# Nanobody edits against a DUF3775 domain-containing protein

The target was a DUF3775 domain-containing protein, modelled with this sequence: MLDISTYKIAQIILMARELDRAEGELRGFLENLTEEEAVSLVAVMWIGRDTFGPDELEDAKQTAREEASSPTADYLLGTPHLSDHLENGLDALGLSASDDEDDLVRGG

Starting nanobody, numbered sequentially rather than by an antibody scheme: QVQLVETGGGLVQPGGSLRLSCTASGFTFKHFDMNWVRQAPGKGLEWLSGITGVGGDTSYADSVKGRFTISRDNAKNTLYLQMNSLQPDDTAVYFCARISLYYISDDRPEFDYWGQGTQVTVSS

This is the structural model for those sequences.
């Protein structure tokens, strides 16, 4: 089960697409996540990057808890193609951020 | 406790073959990309080959392409390097290395655990 809303993931995706403008905003957003939100976010990214299968979400979350060696914000901001990985991860889990992204763009 | 143990090194004549093994424990092997790296006497580390955890995609340094084959058996938690057509300049300590899942990948992977290495000596 994801401990982060797809709405928060959508906000992260939109900021990650505009890193030349939004890096500080995204860093602050990531730093304010709870531990379990951060773990879920990393797990979604790993599923989208094909490091874990979509049926391995709980294994991916536990691995993120055990293998963390740097702050989540530093790790994710240094990850190339972060927005693509997150979208692909949601798709693989049978979820979507597209409606949330559209709502944020139209007027939040 | 993460452990990586290399075996299969030894003395071989030029043109010969060896198969190295690396047995992994203390982590879920199939989720991690694995690599072979060597260090010749008096030289720095040289990356040789990598294989992804999922999909089993392989890559090779130009110096070993066509002669070395990386493979893995996730059921046995074992990484392999088949080395053919060995030459004296292949003499080195060979290490199996695990890529950190928390690496920042826009430059080069960070290896977080290494084995103790196995010596390969190619000499007539």

All structures and outcomes described here are computational predictions, and none was checked by experiment.

## Trial 1: V54T and G55H

Computed binding went up with V54T and G55H, two neighbouring edits in CDR2. The binder's V54 had rested against target loop residues D50 and T51. Threonine gave up T51 but stayed against D50 and hydrogen-bonded to its backbone, while H55 added a hydrogen bond to D50 where glycine had made no lasting contact. Hydrogen-bond donors plausibly suited this acidic spot, although neither edit was tried alone. Both entered the working design.

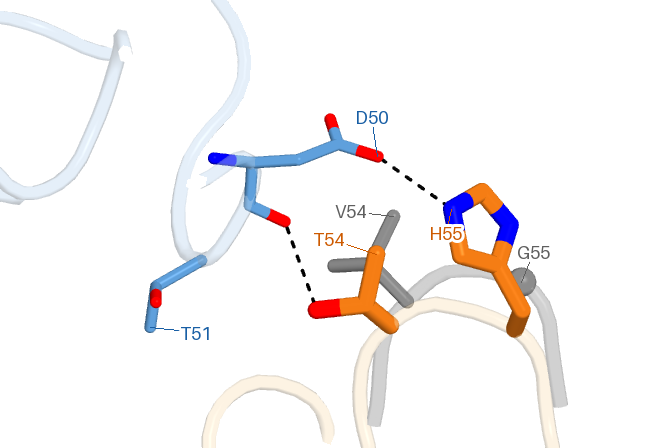
V54T and G55H beside target D50 and T51, with old side chains in gray, new ones in orange and target residues in blue. Each close-up shows one of several predicted models, with close polar atoms joined by dashes; the text goes by what most predictions agree on, which may be fewer bonds.

## Trial 2: S100Y and Y102M

Pairing S100Y with Y102M in CDR3 sent computed binding sharply down. In the working design, Y102 lay against the target's W46, E67, A68 and Y75, while S100 only grazed target S69. The edited binder could not be placed reliably, so its contacts were unknown. Loss of the ring at 102, crowding at 100 or both may have been responsible, and the pair was discarded.

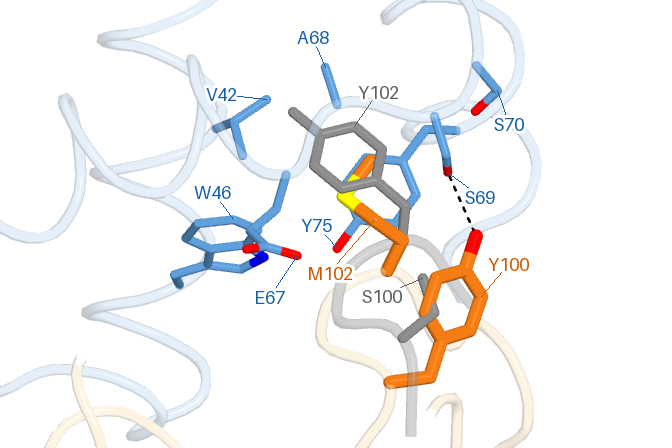
S100Y and Y102M with target V42, W46, E67, A68, S69, S70 and Y75.

## Trial 3: L101F

With the single CDR3 edit L101F, computed binding went down. Leucine had pressed against target W46 and made a backbone hydrogen bond to target Y75, whereas the phenylalanine variant had no dependable binding geometry. Both side chains are hydrophobic, which suggested that the larger, rigid ring was a poorer fit in shape. Leucine was retained.

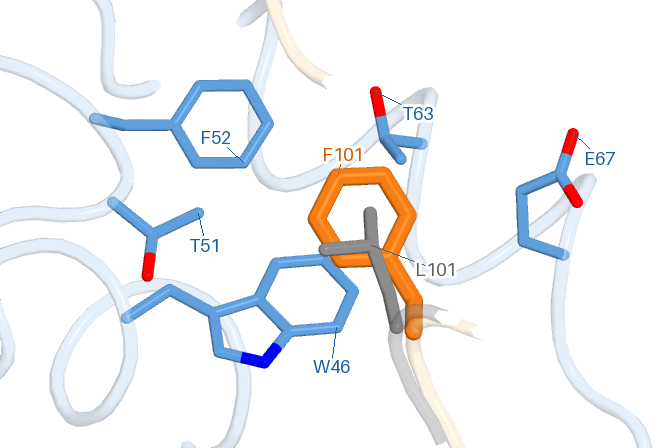
L101F with target W46, T51, F52, T63 and E67.

## Trial 4: I99V

I99V left computed binding essentially unchanged. Neither side chain at this CDR3 position made a persistent contact with the target, so removing one carbon cost no direct packing. The hydrogen bond from binder T54 to the backbone of target D50 disappeared, suggesting that this bond was not crucial. The working design kept I99.

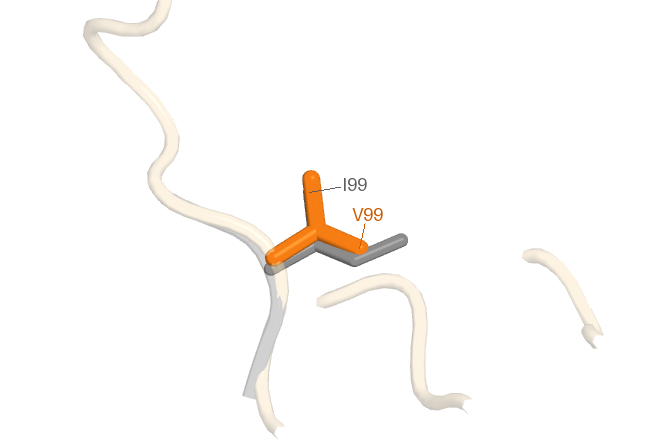
I99V, with no target residue near enough to be drawn.

## Trial 5: Y103S and R108E

The CDR3 edits Y103S and R108E together moved computed binding up. Y103 had only brushed target Y75, and S103 had no stable partner, nor did either residue at 108. The binder's H55 also lost its hydrogen bond to target D50, so the contacts did not explain the gain. An effect on the conformation of CDR3 was one possibility. Both edits were carried forward.

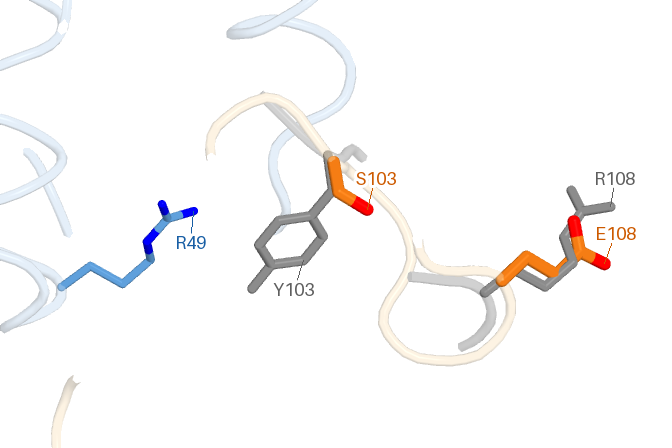
Y103S and R108E with target R49.

## Trial 6: S100K and Y102F

Computed binding went down when S100K was combined with Y102F. Lysine, like serine, made only glancing contact with target S69. F102 kept the tyrosine's partners on the target, added V42 and A64, and made a backbone hydrogen bond to S70. Since the ring remained well seated, the long, charged side chain at 100 seemed the likelier cause, but this trial could not separate the two. Neither edit was kept.

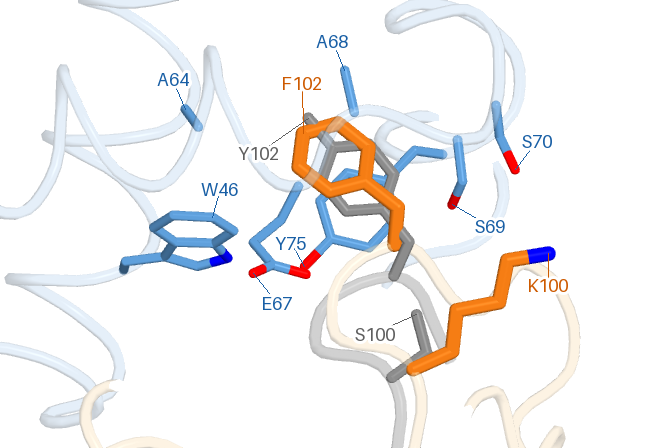
S100K and Y102F with target W46, A64, E67, A68, S69, S70 and Y75.

## Trial 7: D112N

D112N alone brought computed binding down steeply. This CDR3 aspartate sat close to target E67, and a neutral amide might have been expected to relieve the repulsion between them. Instead, no credible complex emerged. The target contacts offered no explanation, although the carboxylate may have helped to organise the binder's own loop. D112 stayed in place.

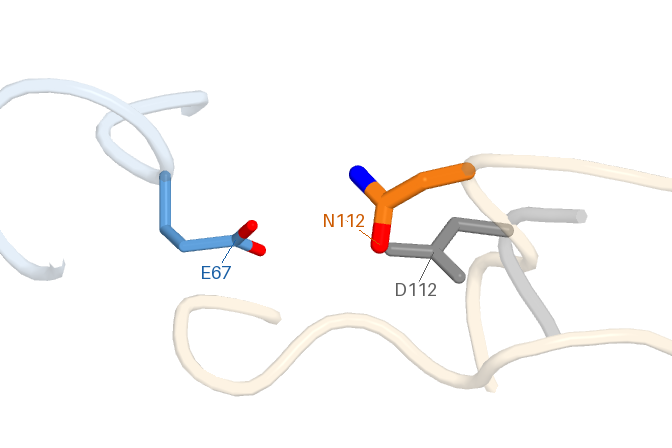
D112N beside target E67.

## Trial 8: S100G

After S100G, computed binding went down. Removing the side chain ended the light contact with target S69, and the binder's Y102 no longer lay against target E67. Glycine allows more backbone freedom, so it may have loosened the segment that presented the aromatic ring. The working design retained serine.

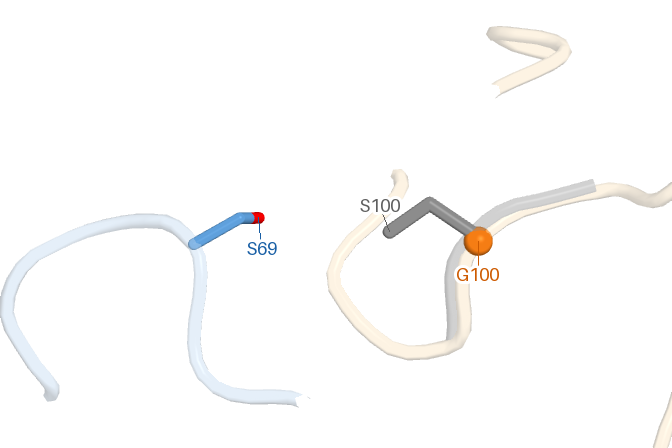
S100G beside target S69.

## Trial 9: L101I and Y102F

Computed binding held about level with L101I and Y102F. I101 kept target W46 and reached T51, F52, T63 and E67, but lacked the backbone hydrogen bond to Y75. F102 added target A64 to the tyrosine's partners, and binder H55 regained its hydrogen bond to target D50.

The broader contact brought no net benefit, and the pair was not adopted. The tyrosine hydroxyl appeared dispensable in this combination, although opposing effects of the two edits could have cancelled.

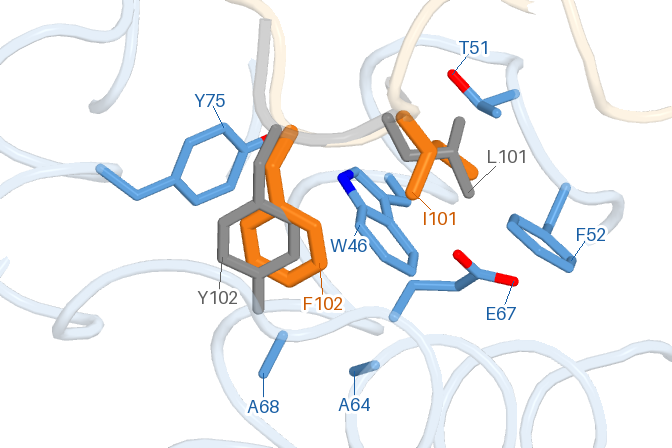
L101I and Y102F with target W46, T51, F52, A64, E67, A68 and Y75.

## Trial 10: S100R

S100R drove computed binding far down and was rejected. Serine had scarcely reached target S69, yet with arginine the binder had no reliable placement. Together with the glycine result, and consistent with the paired tyrosine and lysine edits, this suggested that position 100 needed a small residue without the flexibility of glycine. Positive charge was no automatic advantage against this acidic target.

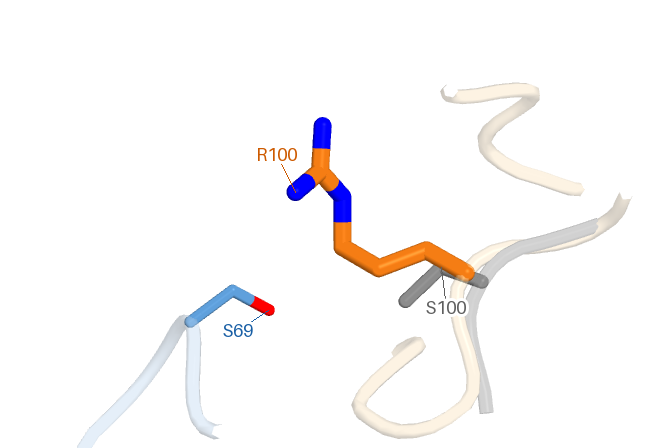
S100R beside target S69.

## Trial 11: R98Y and Y102W

Under the CDR3 edits R98Y and Y102W, computed binding went down by a wide margin. R98 had formed a salt bridge with E67 on a target helix, whereas Y98 found no lasting partner. W102 kept the old ring's contacts and spread onto target V42, A64, S69 and S70, hydrogen-bonding to the last. Binder L101 also gained target T51 and F52, and binder D112 was no longer close to E67.

These apparent gains may have been outweighed by the missing salt bridge, though a cost from the bulkier tryptophan could not be excluded. Both edits were dropped.

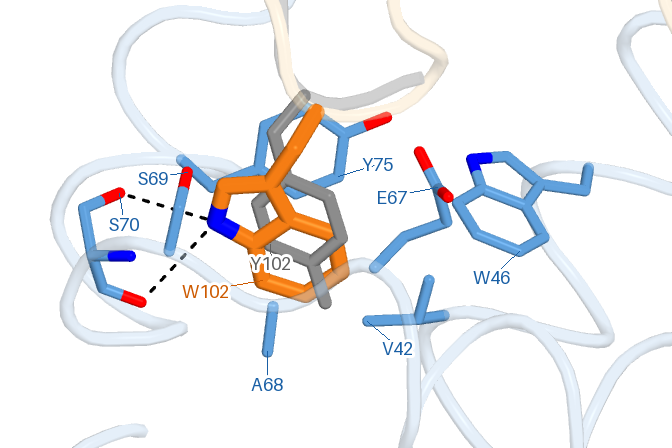
Y102W with target V42, W46, E67, A68, S69, S70 and Y75.

## Trial 12: F32Y and S105D

F32Y in CDR1 and S105D in CDR3 pushed computed binding up. F32 had simply leaned on target E67, while tyrosine, with its added hydroxyl, hydrogen-bonded to it. The neighbouring binder residue H31 exchanged a hydrogen bond to the target's T51 backbone for one to E56. Position 105 had no regular target contact before or after. Better pairing with the target's carboxylates was a plausible reason, but F32Y was not tested separately. Both edits joined the working design.

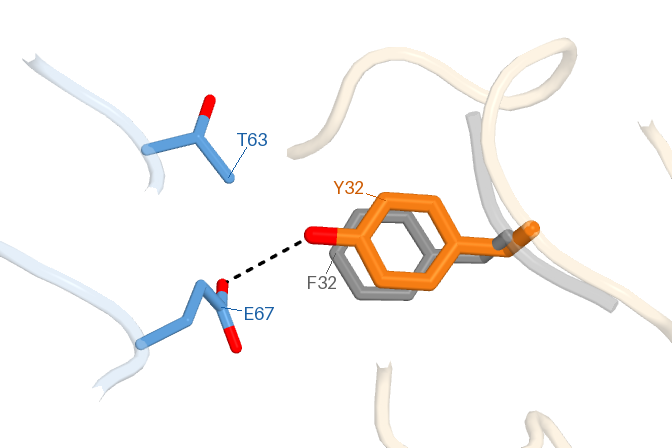
F32Y with target T63 and E67.

## Trial 13: R98Q and Y102F

Computed binding went sharply down with R98Q and Y102F, and the pair was set aside. The complex was too uncertain for new contacts to be read. Neutral glutamine could not reproduce the salt bridge from R98 to target E67, whereas phenylalanine had preserved the packing at 102 in earlier trials. Suspicion therefore fell mainly on the loss of arginine.

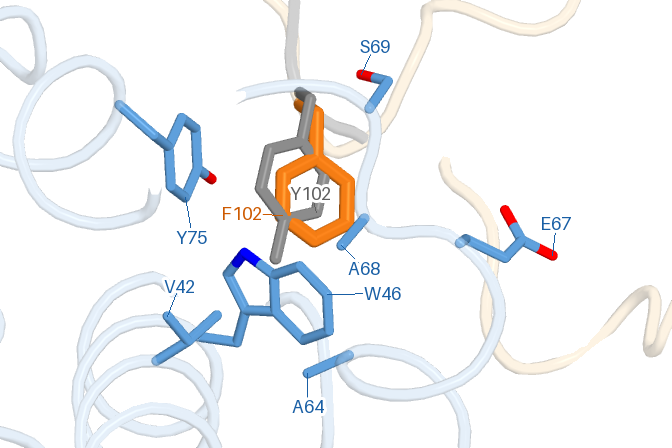
Y102F with target V42, W46, A64, E67, A68, S69 and Y75.

## Trial 14: Y102I and D112N

Combining Y102I with D112N took computed binding far down. Isoleucine replaced the flat ring that had met target W46, E67, A68 and Y75, asparagine removed the charge near E67, and no trustworthy bound arrangement resulted. Because D112N had already caused a large loss by itself, the trial said little about isoleucine. Neither edit was retained.

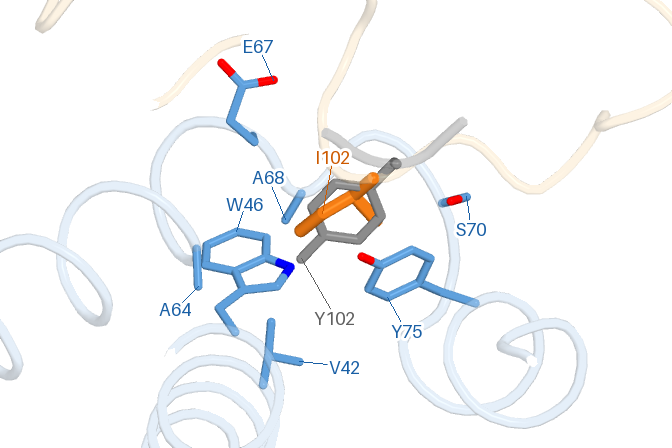
Y102I with target V42, W46, A64, E67, A68, S70 and Y75.

## Trial 15: F111Y

With F111Y in CDR3, computed binding went up. Neither ring engaged the target consistently, but the binder's Y32 now packed against target E67 as well as hydrogen-bonding to it. The new hydroxyl may thus have acted indirectly, by adjusting how the binder's loops sat together. The edit was carried forward.

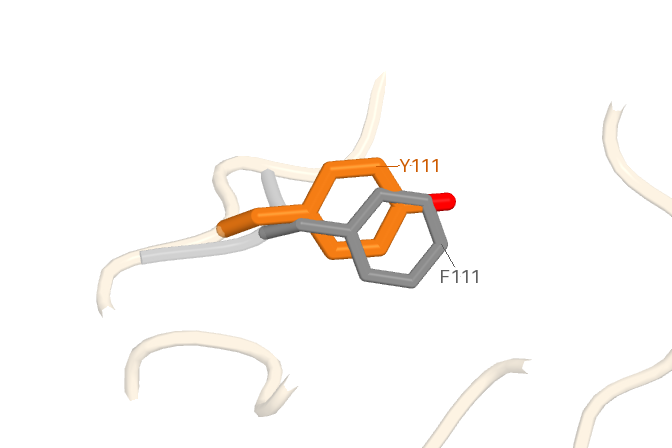
F111Y, with no target residue close enough to be shown.

## Trial 16: R98K and I104L

The conservative CDR3 edits R98K and I104L sent computed binding steeply down. L104 lay against target Y75 and G78 as isoleucine had. K98 kept the positive charge but made only marginal contact with target E67, losing the salt bridge. This pointed to a need for the reach and forked hydrogen-bonding group of arginine, although I104L might have contributed. The working design was left as it was.

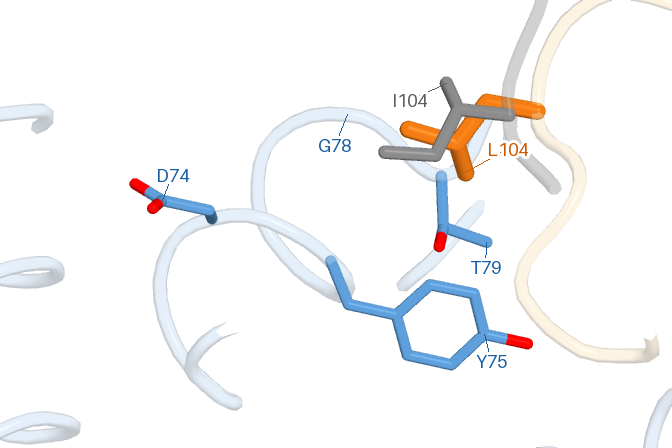
I104L with target D74, Y75, G78 and T79.

## The design with F32Y, V54T, G55H, Y103S, S105D, R108E and F111Y

The best design was the one reached in trial 15, which also carried the edits of trials 1, 5 and 12. Its computed binding was far above that of the starting nanobody, and its interface was predicted with confidence.

Final sequence: QVQLVETGGGLVQPGGSLRLSCTASGFTFKHYDMNWVRQAPGKGLEWLSGITGTHGDTSYADSVKGRFTISRDNAKNTLYLQMNSLQPDDTAVYFCARISLYSIDDDEPEYDYWGQGTQVTVSS

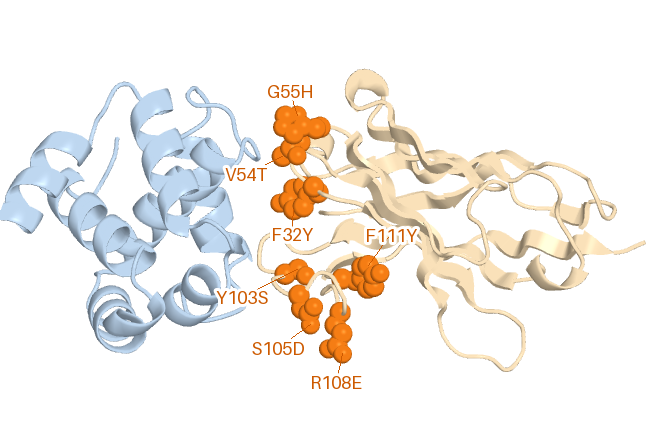
The whole final complex, with the target in pale blue, the binder in pale orange and side chains that differ from the start as orange spheres.

The predictions favored a binder that engaged target E67 with an arginine salt bridge from position 98 and a tyrosine hydrogen bond from position 32. Alongside these, they favored a hydrophobic CDR3 surface: an aliphatic residue at 101 against target W46 and F52, a tyrosine or possibly phenylalanine at 102 against W46, E67, A68 and Y75, and isoleucine at 104 against Y75 and G78.

Polar residues completed the modelled interface. Binder K30 formed a salt bridge with target E56, and H31 hydrogen-bonded to the same glutamate while resting on target T51 and F52. Binder T54 lay against target D50, and binder E110 hydrogen-bonded to target S69. Positions 30, 31 and 110 were never varied, so their preferences remained open. Away from direct contact, tyrosine was favored over phenylalanine at 111.

The predictions argued against replacing the binder's R98, since every pair of edits that did so fared far worse, even with lysine. They also disfavored phenylalanine at 101, either glycine or a large side chain at 100, and asparagine in place of D112, despite that aspartate's closeness to target E67. Keeping the R98 salt bridge and the residues that may have shaped CDR3 appeared to matter more for computed binding than enlarging the contact surface.